# Substitutions in a minibinder directed at a LAGLIDADG endonuclease domain

The target was a bacterial homing endonuclease LAGLIDADG domain-containing protein.

Target sequence: MGSRLKVYLAYIAGFLDGDGSLMFQLKKRKDGNKSRHRFMLTICFYQDSRHEKPLFWIRDVFGIGYISRRNDGISELRINGHEQVEKILVQLLPFIKFKEIQAKLLIESARILKKRSRSEKELRMLAKNILKVQNENYKTRKKRTEGEILKTLGLTP

Starting minibinder: MTEKQARRLAAYDVRAVELARQSDRLDRLIDRSRSDRRVARYERQLERVDAQQDRLNAWTWDRR

Here is the predicted structure of the unmutated complex.
């Protein structure tokens, strides 16, 4: 039982390294005079829709996530949720080879985000972690600065 | 997996995809809007979408 799980996790970690993505995003919200924000941690697995069956198997292993087919012939398994992302990445981390930095950043960030409240120091750490994940992913379509993220959080640079 | 479980997972997927699309659409509307009043309206709609997404993300018990 334990050794079978390790085989599954090693395979899934390889899949994540090759055809997956780890994302950390911040969305600004405003409600009246209050500044609001929403942090999003995402694990995503991609596959050609003609070969999407493994995505359903990965979801069965973890018991979470939703699967969708894009118009460009790619299927996605997406997993959100701070607690669930943390638990999954802690399990995968020993086997991840190419996305270890992003995985550690998401784990650290999820632990902060699970708290009921966050200090200014913690918010600044989350802002830095967003930028670090973006830098590691090489797929930043729009350049952001730490100052822009801090302003979104209502903090001074 | 039972047929009942398969139907529930298919319904879950449809709902999750629809909420994600609504969220993306509202984000684009907010980004392009020059009206504070319209932005506030879109942000209230996003709050409802966020709450439903959070509910779906916590709903793992029933799928297993």
């Amino acid at each position: 039982m334990g050794s079978r799980l390790k085989v599954y996790l090693a395979y899934i970690a390889g899949f994540l390294d090759g055809d997956g993505s780890l994302m950390f995003q911040l969305k600004k919200r405003k409600d009246g005079n209050k500044s609001r924000h929403r942090f999003m941690l995402t694990i995503c697995f991609y596959q050609d829709s003609r070969h999407e069956k493994p995505l359903f198997w990965i979801r069965d292993v973890f018991g979470i996530g939703y699967i969708s087919r894009r118009n460009d012939g790619i299927s996605e398994l997406r997993i959100n949720g701070h607690e669930q992302v943390e638990k999954i990445l802690v399990q995968l981390l020993p086997f991840i080879k190419f996305k270890e930095i992003q995985a550690k950043l998401l784990i650290e960030s999820a632990r902060i985000l699970k708290k009921r409240s966050r200090s200014e120091k913690e918010l600044r750490m989350l802002a830095k972690n967003i930028l670090k994940v973006q830098n590691e992913n090489y797929k930043t379509r729009k350049k952001r600065t730490e100052g822009e993220i801090l302003k979104t959080l209502g903090l001074t640079p | 997996m039972t047929e009942k479980q398969a139907r529930r997972l298919a319904a879950y997927d449809v709902r999750a995809v629809e909420l994600a699309r609504q969220s993306d659409r509202l984000d684009r509307l907010i980004d392009r809007s020059r009206s504070d009043r319209r932005v506030a309206r879109y942000e209230r709609q996003l709050e409802r979408v966020d709450a439903q997404q959070d509910r779906l993300n916590a709903w793992t018990w029933d799928r297993r």

All structures and binding effects described here were predicted, and none was measured.

(1) The mutant p.Arg64Val scored below the starting design, which remained the baseline. The binder's Arg64, in the C-terminal loop, had only grazed target Phe62 and Gly63, yet the valine mutant could not be placed reliably on the target. Such slight contacts did not explain the result.

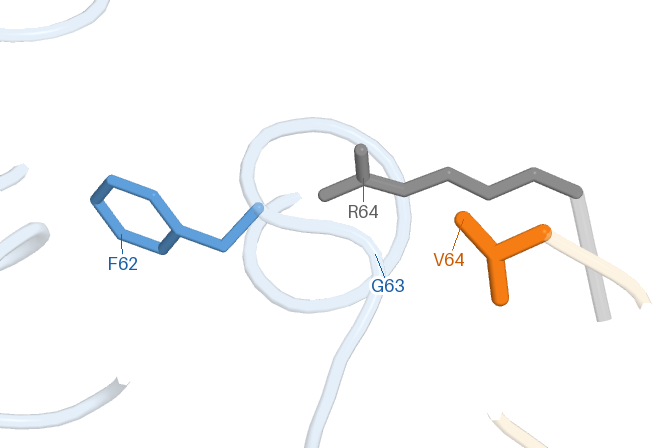
p.Arg64Val overlaid on the earlier pose, with the old side chain in gray, the new in orange, and target Phe62 and Gly63 in blue. Here and below, any dashes link polar atoms that lie close in one sampled model; only those that persist from model to model count as bonds in the text.

(2) The pair p.Asp13Ile/p.Asp27Arg ranked lower than the baseline, and its binding mode was uncertain. In binder helix 1, Asp13 had formed a salt bridge with target Arg59 and a hydrogen bond to the target's Ile67 backbone, while Asp27 had paired with target Lys27 and Arg29. Isoleucine's lack of polar groups, arginine's like charge, or both may have been responsible.

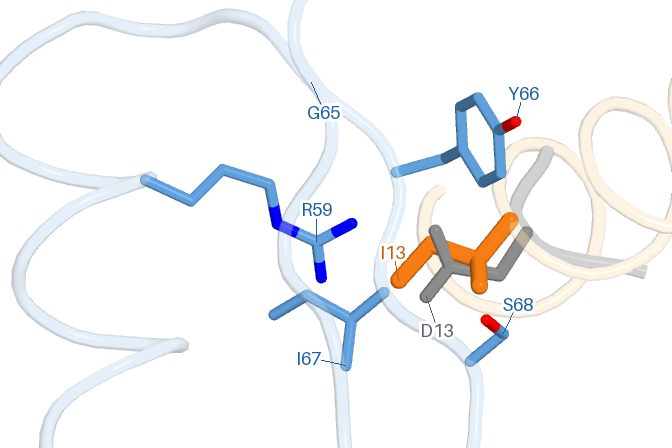
p.Asp13Ile overlaid on the earlier pose, near target Arg59, Tyr66 and Ile67.

(3) With p.Leu46Ala, the modelled interaction became much stronger, and this mutant became the baseline. Alanine in helix 2 rested against target Arg29, as leucine had. Binder Asp50 gained packing against the same arginine, although binder Glu47 lost its salt bridge to target Arg36. The smaller side chain plausibly left Arg29 more room to settle against the helix.

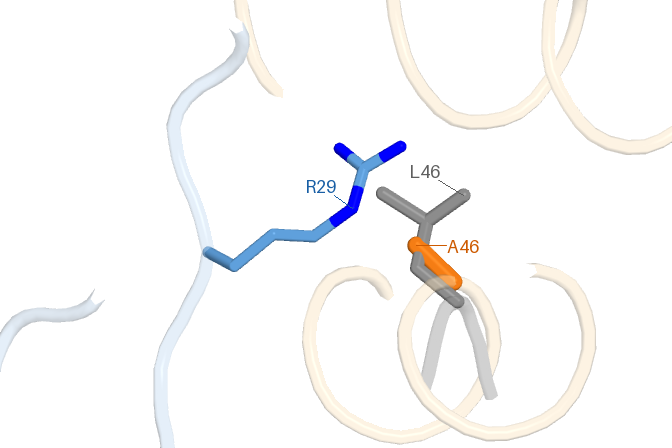
p.Leu46Ala beside target Arg29.

(4) The mutant p.Glu43Leu/p.Asp50Gly came out far behind in the prediction and yielded no dependable complex. Binder Glu43 had lain against target Lys30, and binder Asp50 had bridged target Arg29 and Arg38. Glycine removed that carboxylate and may also have loosened helix 2, but the effect of the leucine could not be separated.

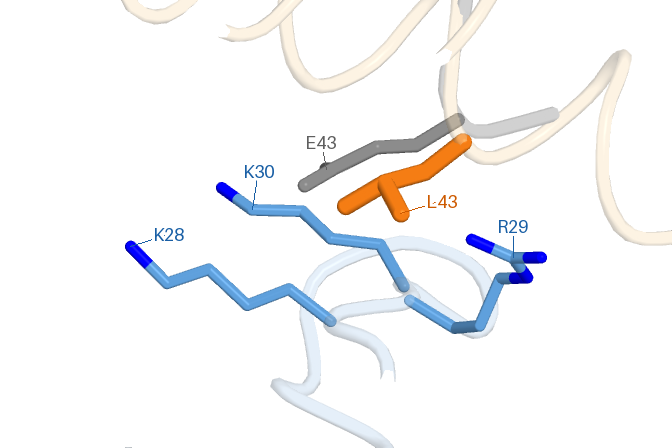
p.Glu43Leu overlaid on the earlier pose, with target Lys28, Arg29 and Lys30.

(5) Combining p.Asp13Pro/p.Asp50Thr was predicted to be strongly deleterious, and the binder's placement became uncertain. Both substitutions removed acids that had paired with target arginines, Arg59 for the first and Arg29 and Arg38 for the second. Proline, which lacks a backbone amide hydrogen, could also have distorted helix 1.

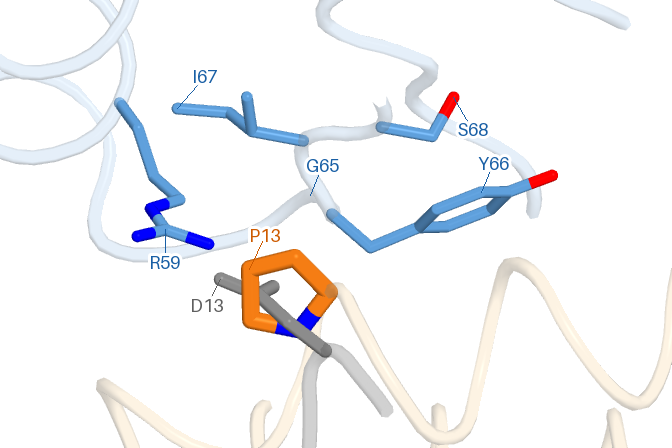
p.Asp13Pro overlaid on the earlier pose, near target Arg59, Tyr66 and Ile67.

(6) The mutant p.Asp13Pro/p.Glu43Asp scored far below the baseline, without a reliable bound arrangement. Aspartate shortened the side chain facing target Lys30 but kept its charge, whereas proline could not reproduce the polar bonds to target Arg59 and Ile67. Proline was the likelier cause, although it was not tested alone.

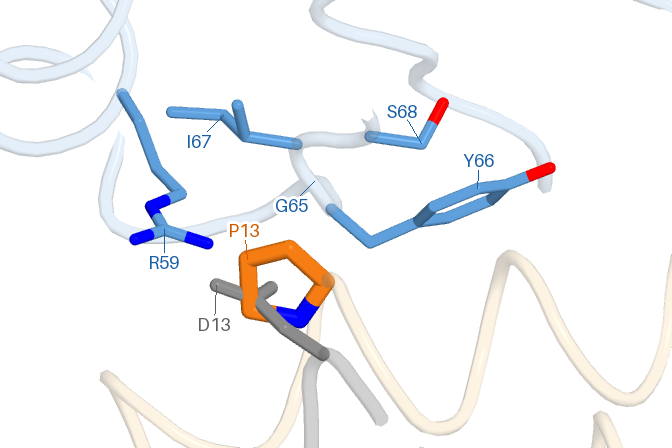
p.Asp13Pro overlaid on the earlier pose, with target Arg59 and Gly65 to Ser68.

(7) The substitution p.Leu56Val was predicted to be neutral and was not retained. Neither side chain at this helix 2 position made lasting contact with the target, which probably explained the tolerance. Elsewhere, binder Glu43 gained a hydrogen bond to the backbone of target Lys30.

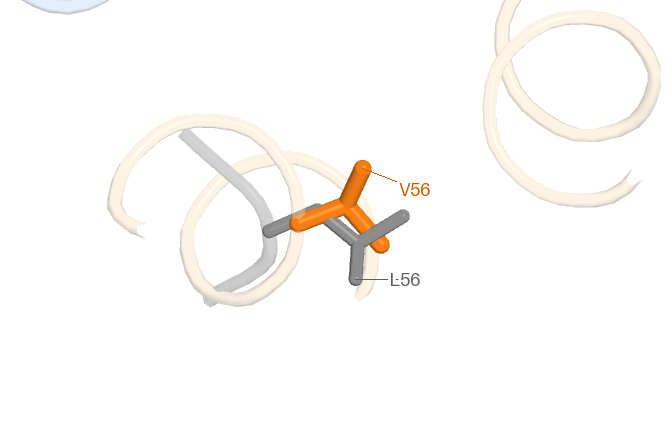
p.Leu56Val, with no target residue near enough to be drawn.

(8) For p.Asp27Gln/p.Asn57Ser, the modelled interaction became much weaker, and no trustworthy pose emerged. Binder Asp27 had formed salt bridges with target Lys27 and Arg29. Binder Asn57, in helix 2, had packed against target Asn80 and hydrogen-bonded through its own backbone to target Gln84. Either the lost charge or the shorter side chain could have mattered.

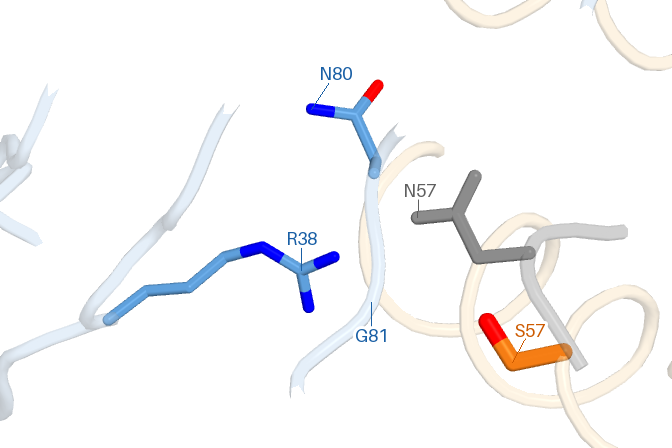
p.Asn57Ser near target Arg38, Asn80 and Gly81.

(9) The mutant p.Asp54Trp/p.Thr60Tyr ranked far lower than the baseline and could not be positioned with confidence. In binder helix 2, Asp54 had paired with target Arg38, while Thr60 had only brushed target Gly63 and Ile64. Loss of the salt bridge and crowding by the aromatic rings were both plausible causes.

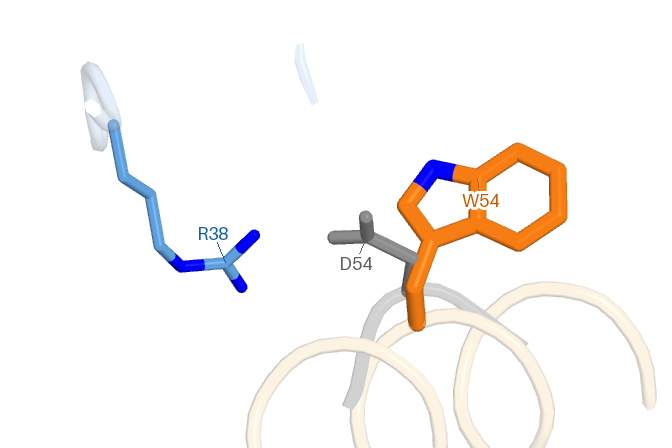
p.Asp54Trp overlaid on the earlier pose, beside target Arg38.

(10) Alone, p.Asp27Gln ranked about level with the baseline and was not carried forward. Glutamine replaced the salt bridges with hydrogen bonds to target Arg29 and the target's Lys28 backbone. Binder Glu47 regained its pairing with target Arg36, while binder Ala46 and Asp50 lost packing against Arg29. Charge at binder position 27 thus appeared dispensable, implicating p.Asn57Ser in mutant 8, at least in that combination.

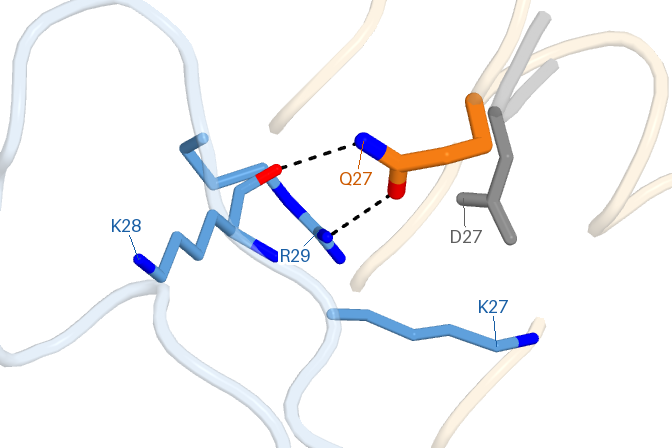
p.Asp27Gln with target Lys27, Lys28 and Arg29.

(11) The pair p.Glu43Ser/p.Trp59Phe scored far above the baseline and replaced it. Where glutamate had leaned on target Lys30, serine hydrogen-bonded to that residue's backbone and packed against target Arg29. Binder Ile30 now touched target Lys28, and target Asp31 gained packing from binder Ala40 and a salt bridge from binder Arg44, although binder Asp50 lost its packing against Arg29. Binder position 59 remained peripheral. A small, uncharged residue 43 may have let the target strand approach more closely, but neither substitution was isolated.

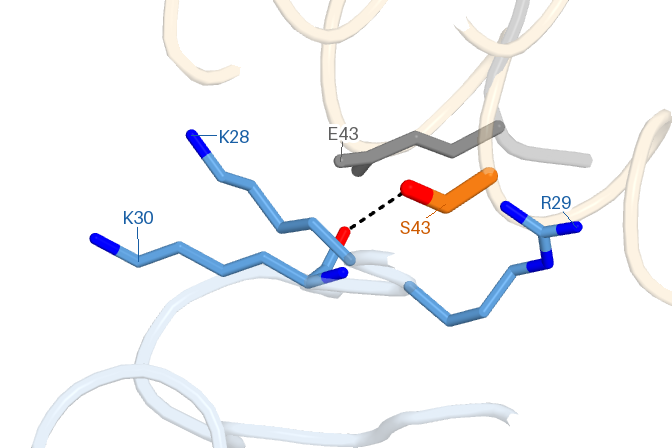
p.Glu43Ser with target Lys28, Arg29 and Lys30.

(12) The mutant p.Asp13Tyr/p.Phe59Asn was predicted to be strongly deleterious, with no well-defined binding mode. Binder Asp13 had fitted against target Tyr66 and Ile67 while bonding to target Arg59 and the Ile67 backbone, a site perhaps too confined for tyrosine. Binder Phe59 had only skimmed target Gly63 and Ile64, though its replacement could have contributed.

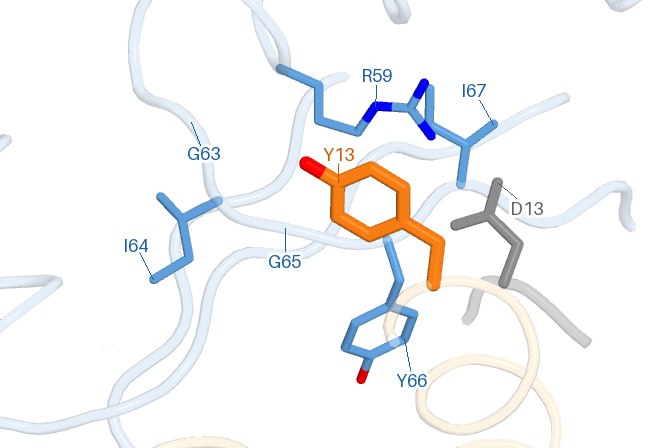
p.Asp13Tyr near target Arg59, Tyr66 and Ile67.

(13) With p.Asp50His/p.Trp61Tyr, the design came out far behind in the prediction and lacked a dependable pose. Histidine was unlikely to replace the salt bridges to target Arg29 and Arg38. Binder Trp61, near the end of helix 2, had packed against target Arg59 and Gly63 and shared a backbone hydrogen bond with the latter, so both sites may have suffered.

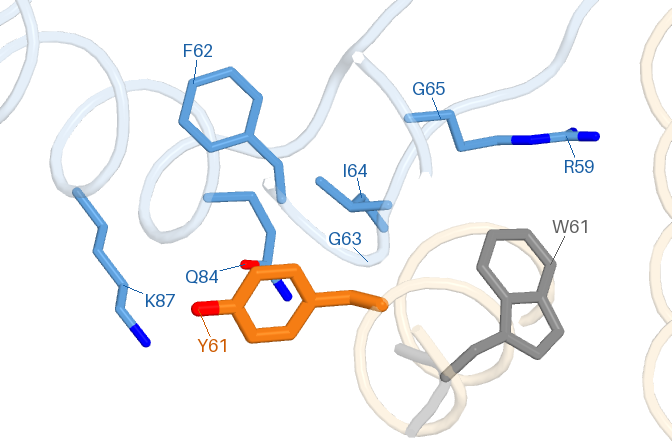
p.Trp61Tyr overlaid on the earlier pose, near target Arg59, Gly63 and Ile64.

(14) The mutant p.Ile30Trp/p.Asn57Gln ranked far lower than the baseline. Binder Trp30 in helix 1 still contacted target Lys28, and binder Gln57 still met target Asn80, adding a hydrogen bond from its backbone to target Gln84. Packing was lost between binder Asp27 and target Lys27, and between binder Arg63 and target Asp60. These modest changes did not readily explain so large a decline.

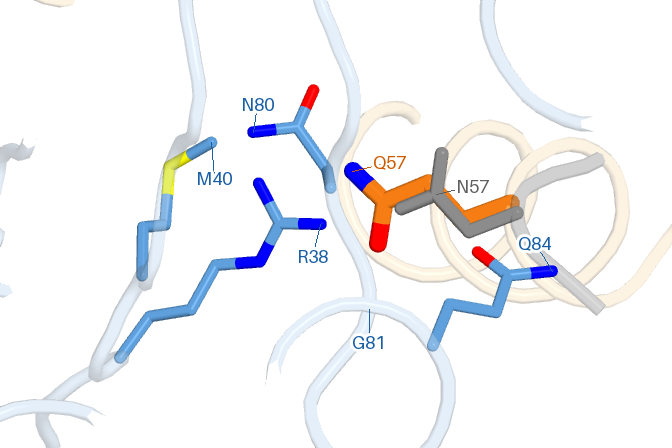
p.Asn57Gln near target Asn80, Gly81 and Gln84.

(15) Under p.Tyr12Thr/p.Asp27Glu, the modelled interaction stayed about as strong, and the baseline was kept. Threonine in helix 1 gave up tyrosine's contact with target Tyr66, while glutamate kept the salt bridge to target Arg29 but not that to Lys27. Binder Ser23 and Gln53 also lost hydrogen bonds. New contacts, including binder Ala20 with target Tyr66 and binder Asn57 with the target's Asn80 backbone, may have compensated.

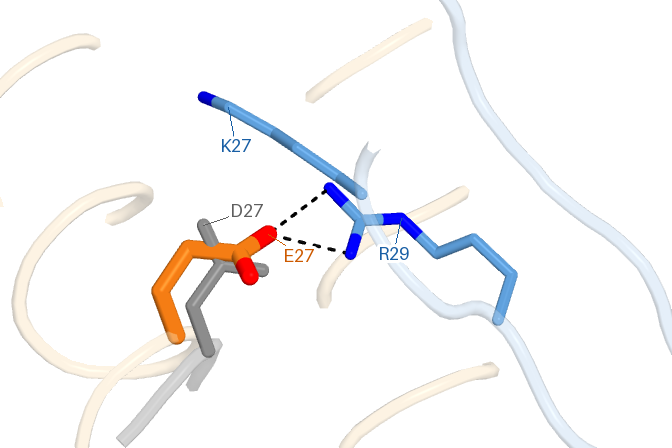
p.Asp27Glu with target Lys27 and Arg29.

(16) The substitution p.Asp50Glu scored below the baseline. Glutamate preserved the salt bridges to target Arg29 and Arg38, but binder Ala40 and Arg44 lost contact with target Asp31, while binder Asp36 and Val39 came against target Lys30. The extra methylene group probably shifted the helix, suggesting that length mattered here as well as charge.

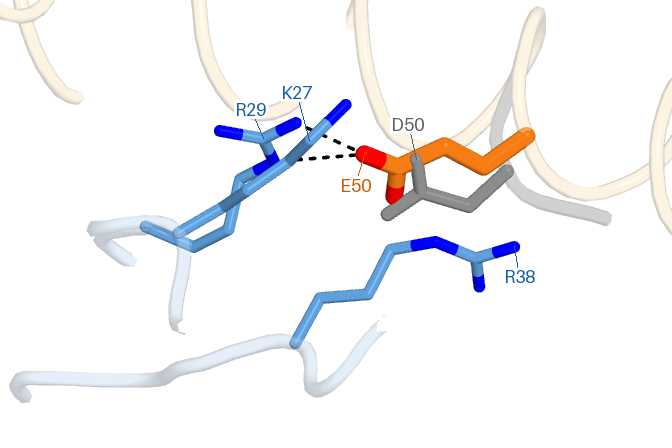
p.Asp50Glu with target Lys27, Arg29 and Arg38.

(17) The mutant p.Asp13Asn/p.Phe59Trp ranked higher and became the baseline. Asparagine exchanged the salt bridge to target Arg59 for a hydrogen bond, while keeping the packing against target Tyr66 and the bond to the Ile67 backbone. The restored binder Trp59 made no persistent contact. Binder Met1, Leu9 and Tyr12 gained packing against target Asp60, Gly63 and Ile64, respectively, whereas binder Ser23 and Trp61 lost hydrogen bonds and binder Asn57 left target Asn80. The gain could not be assigned to either substitution alone.

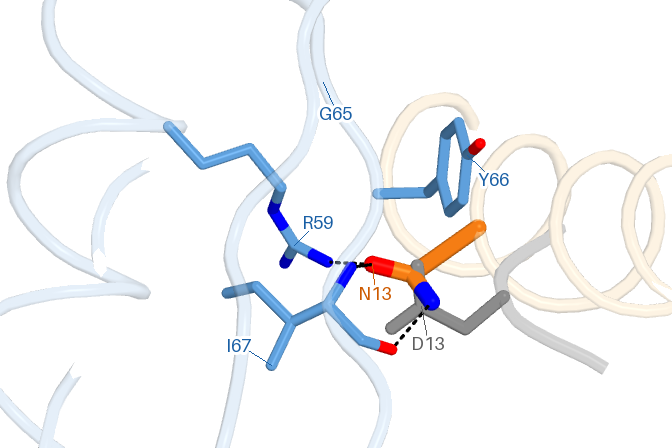
p.Asp13Asn near target Arg59, Tyr66 and Ile67.

The best design overall was mutant 17, which differed from the start by p.Asp13Asn/p.Glu43Ser/p.Leu46Ala. It ranked far higher than the start, and its interface was predicted with confidence.

Final sequence: MTEKQARRLAAYNVRAVELARQSDRLDRLIDRSRSDRRVARYSRQAERVDAQQDRLNAWTWDRR

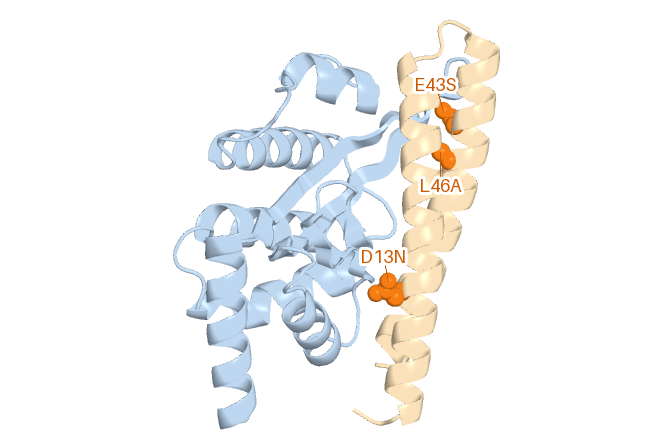
The final complex, with the target in pale blue, the binder in pale orange and side chains differing from the start as orange spheres.

Against this target, the predictions favored short acids on binder helix 2, with Asp50 engaging target Arg29 and Arg38 and Asp54 also pairing with Arg38. Every mutant that changed position 50 ranked lower, even with glutamate. Nearby, they favored small binder residues along the target's Arg29 to Asp31 segment: alanine at 46, whose benefit was isolated, and serine at 43, which was tested only in a pair.

On binder helix 1, position 13 appeared to need a compact polar side chain, asparagine or aspartate, able to bond to target Arg59 and the Ile67 backbone. Position 27 accepted aspartate, glutamate or glutamine. Toward the binder's C-terminus, the predictions favored keeping Asn57, Arg64 and Trp61, which in the final model lay against target Ile64, Glu83, Gln84, Lys87 and Ile88. They disfavored proline or large hydrophobic residues at binder position 13, arginine at 27, and added bulk at 30, 54 and 60, although these cautions rested on paired substitutions.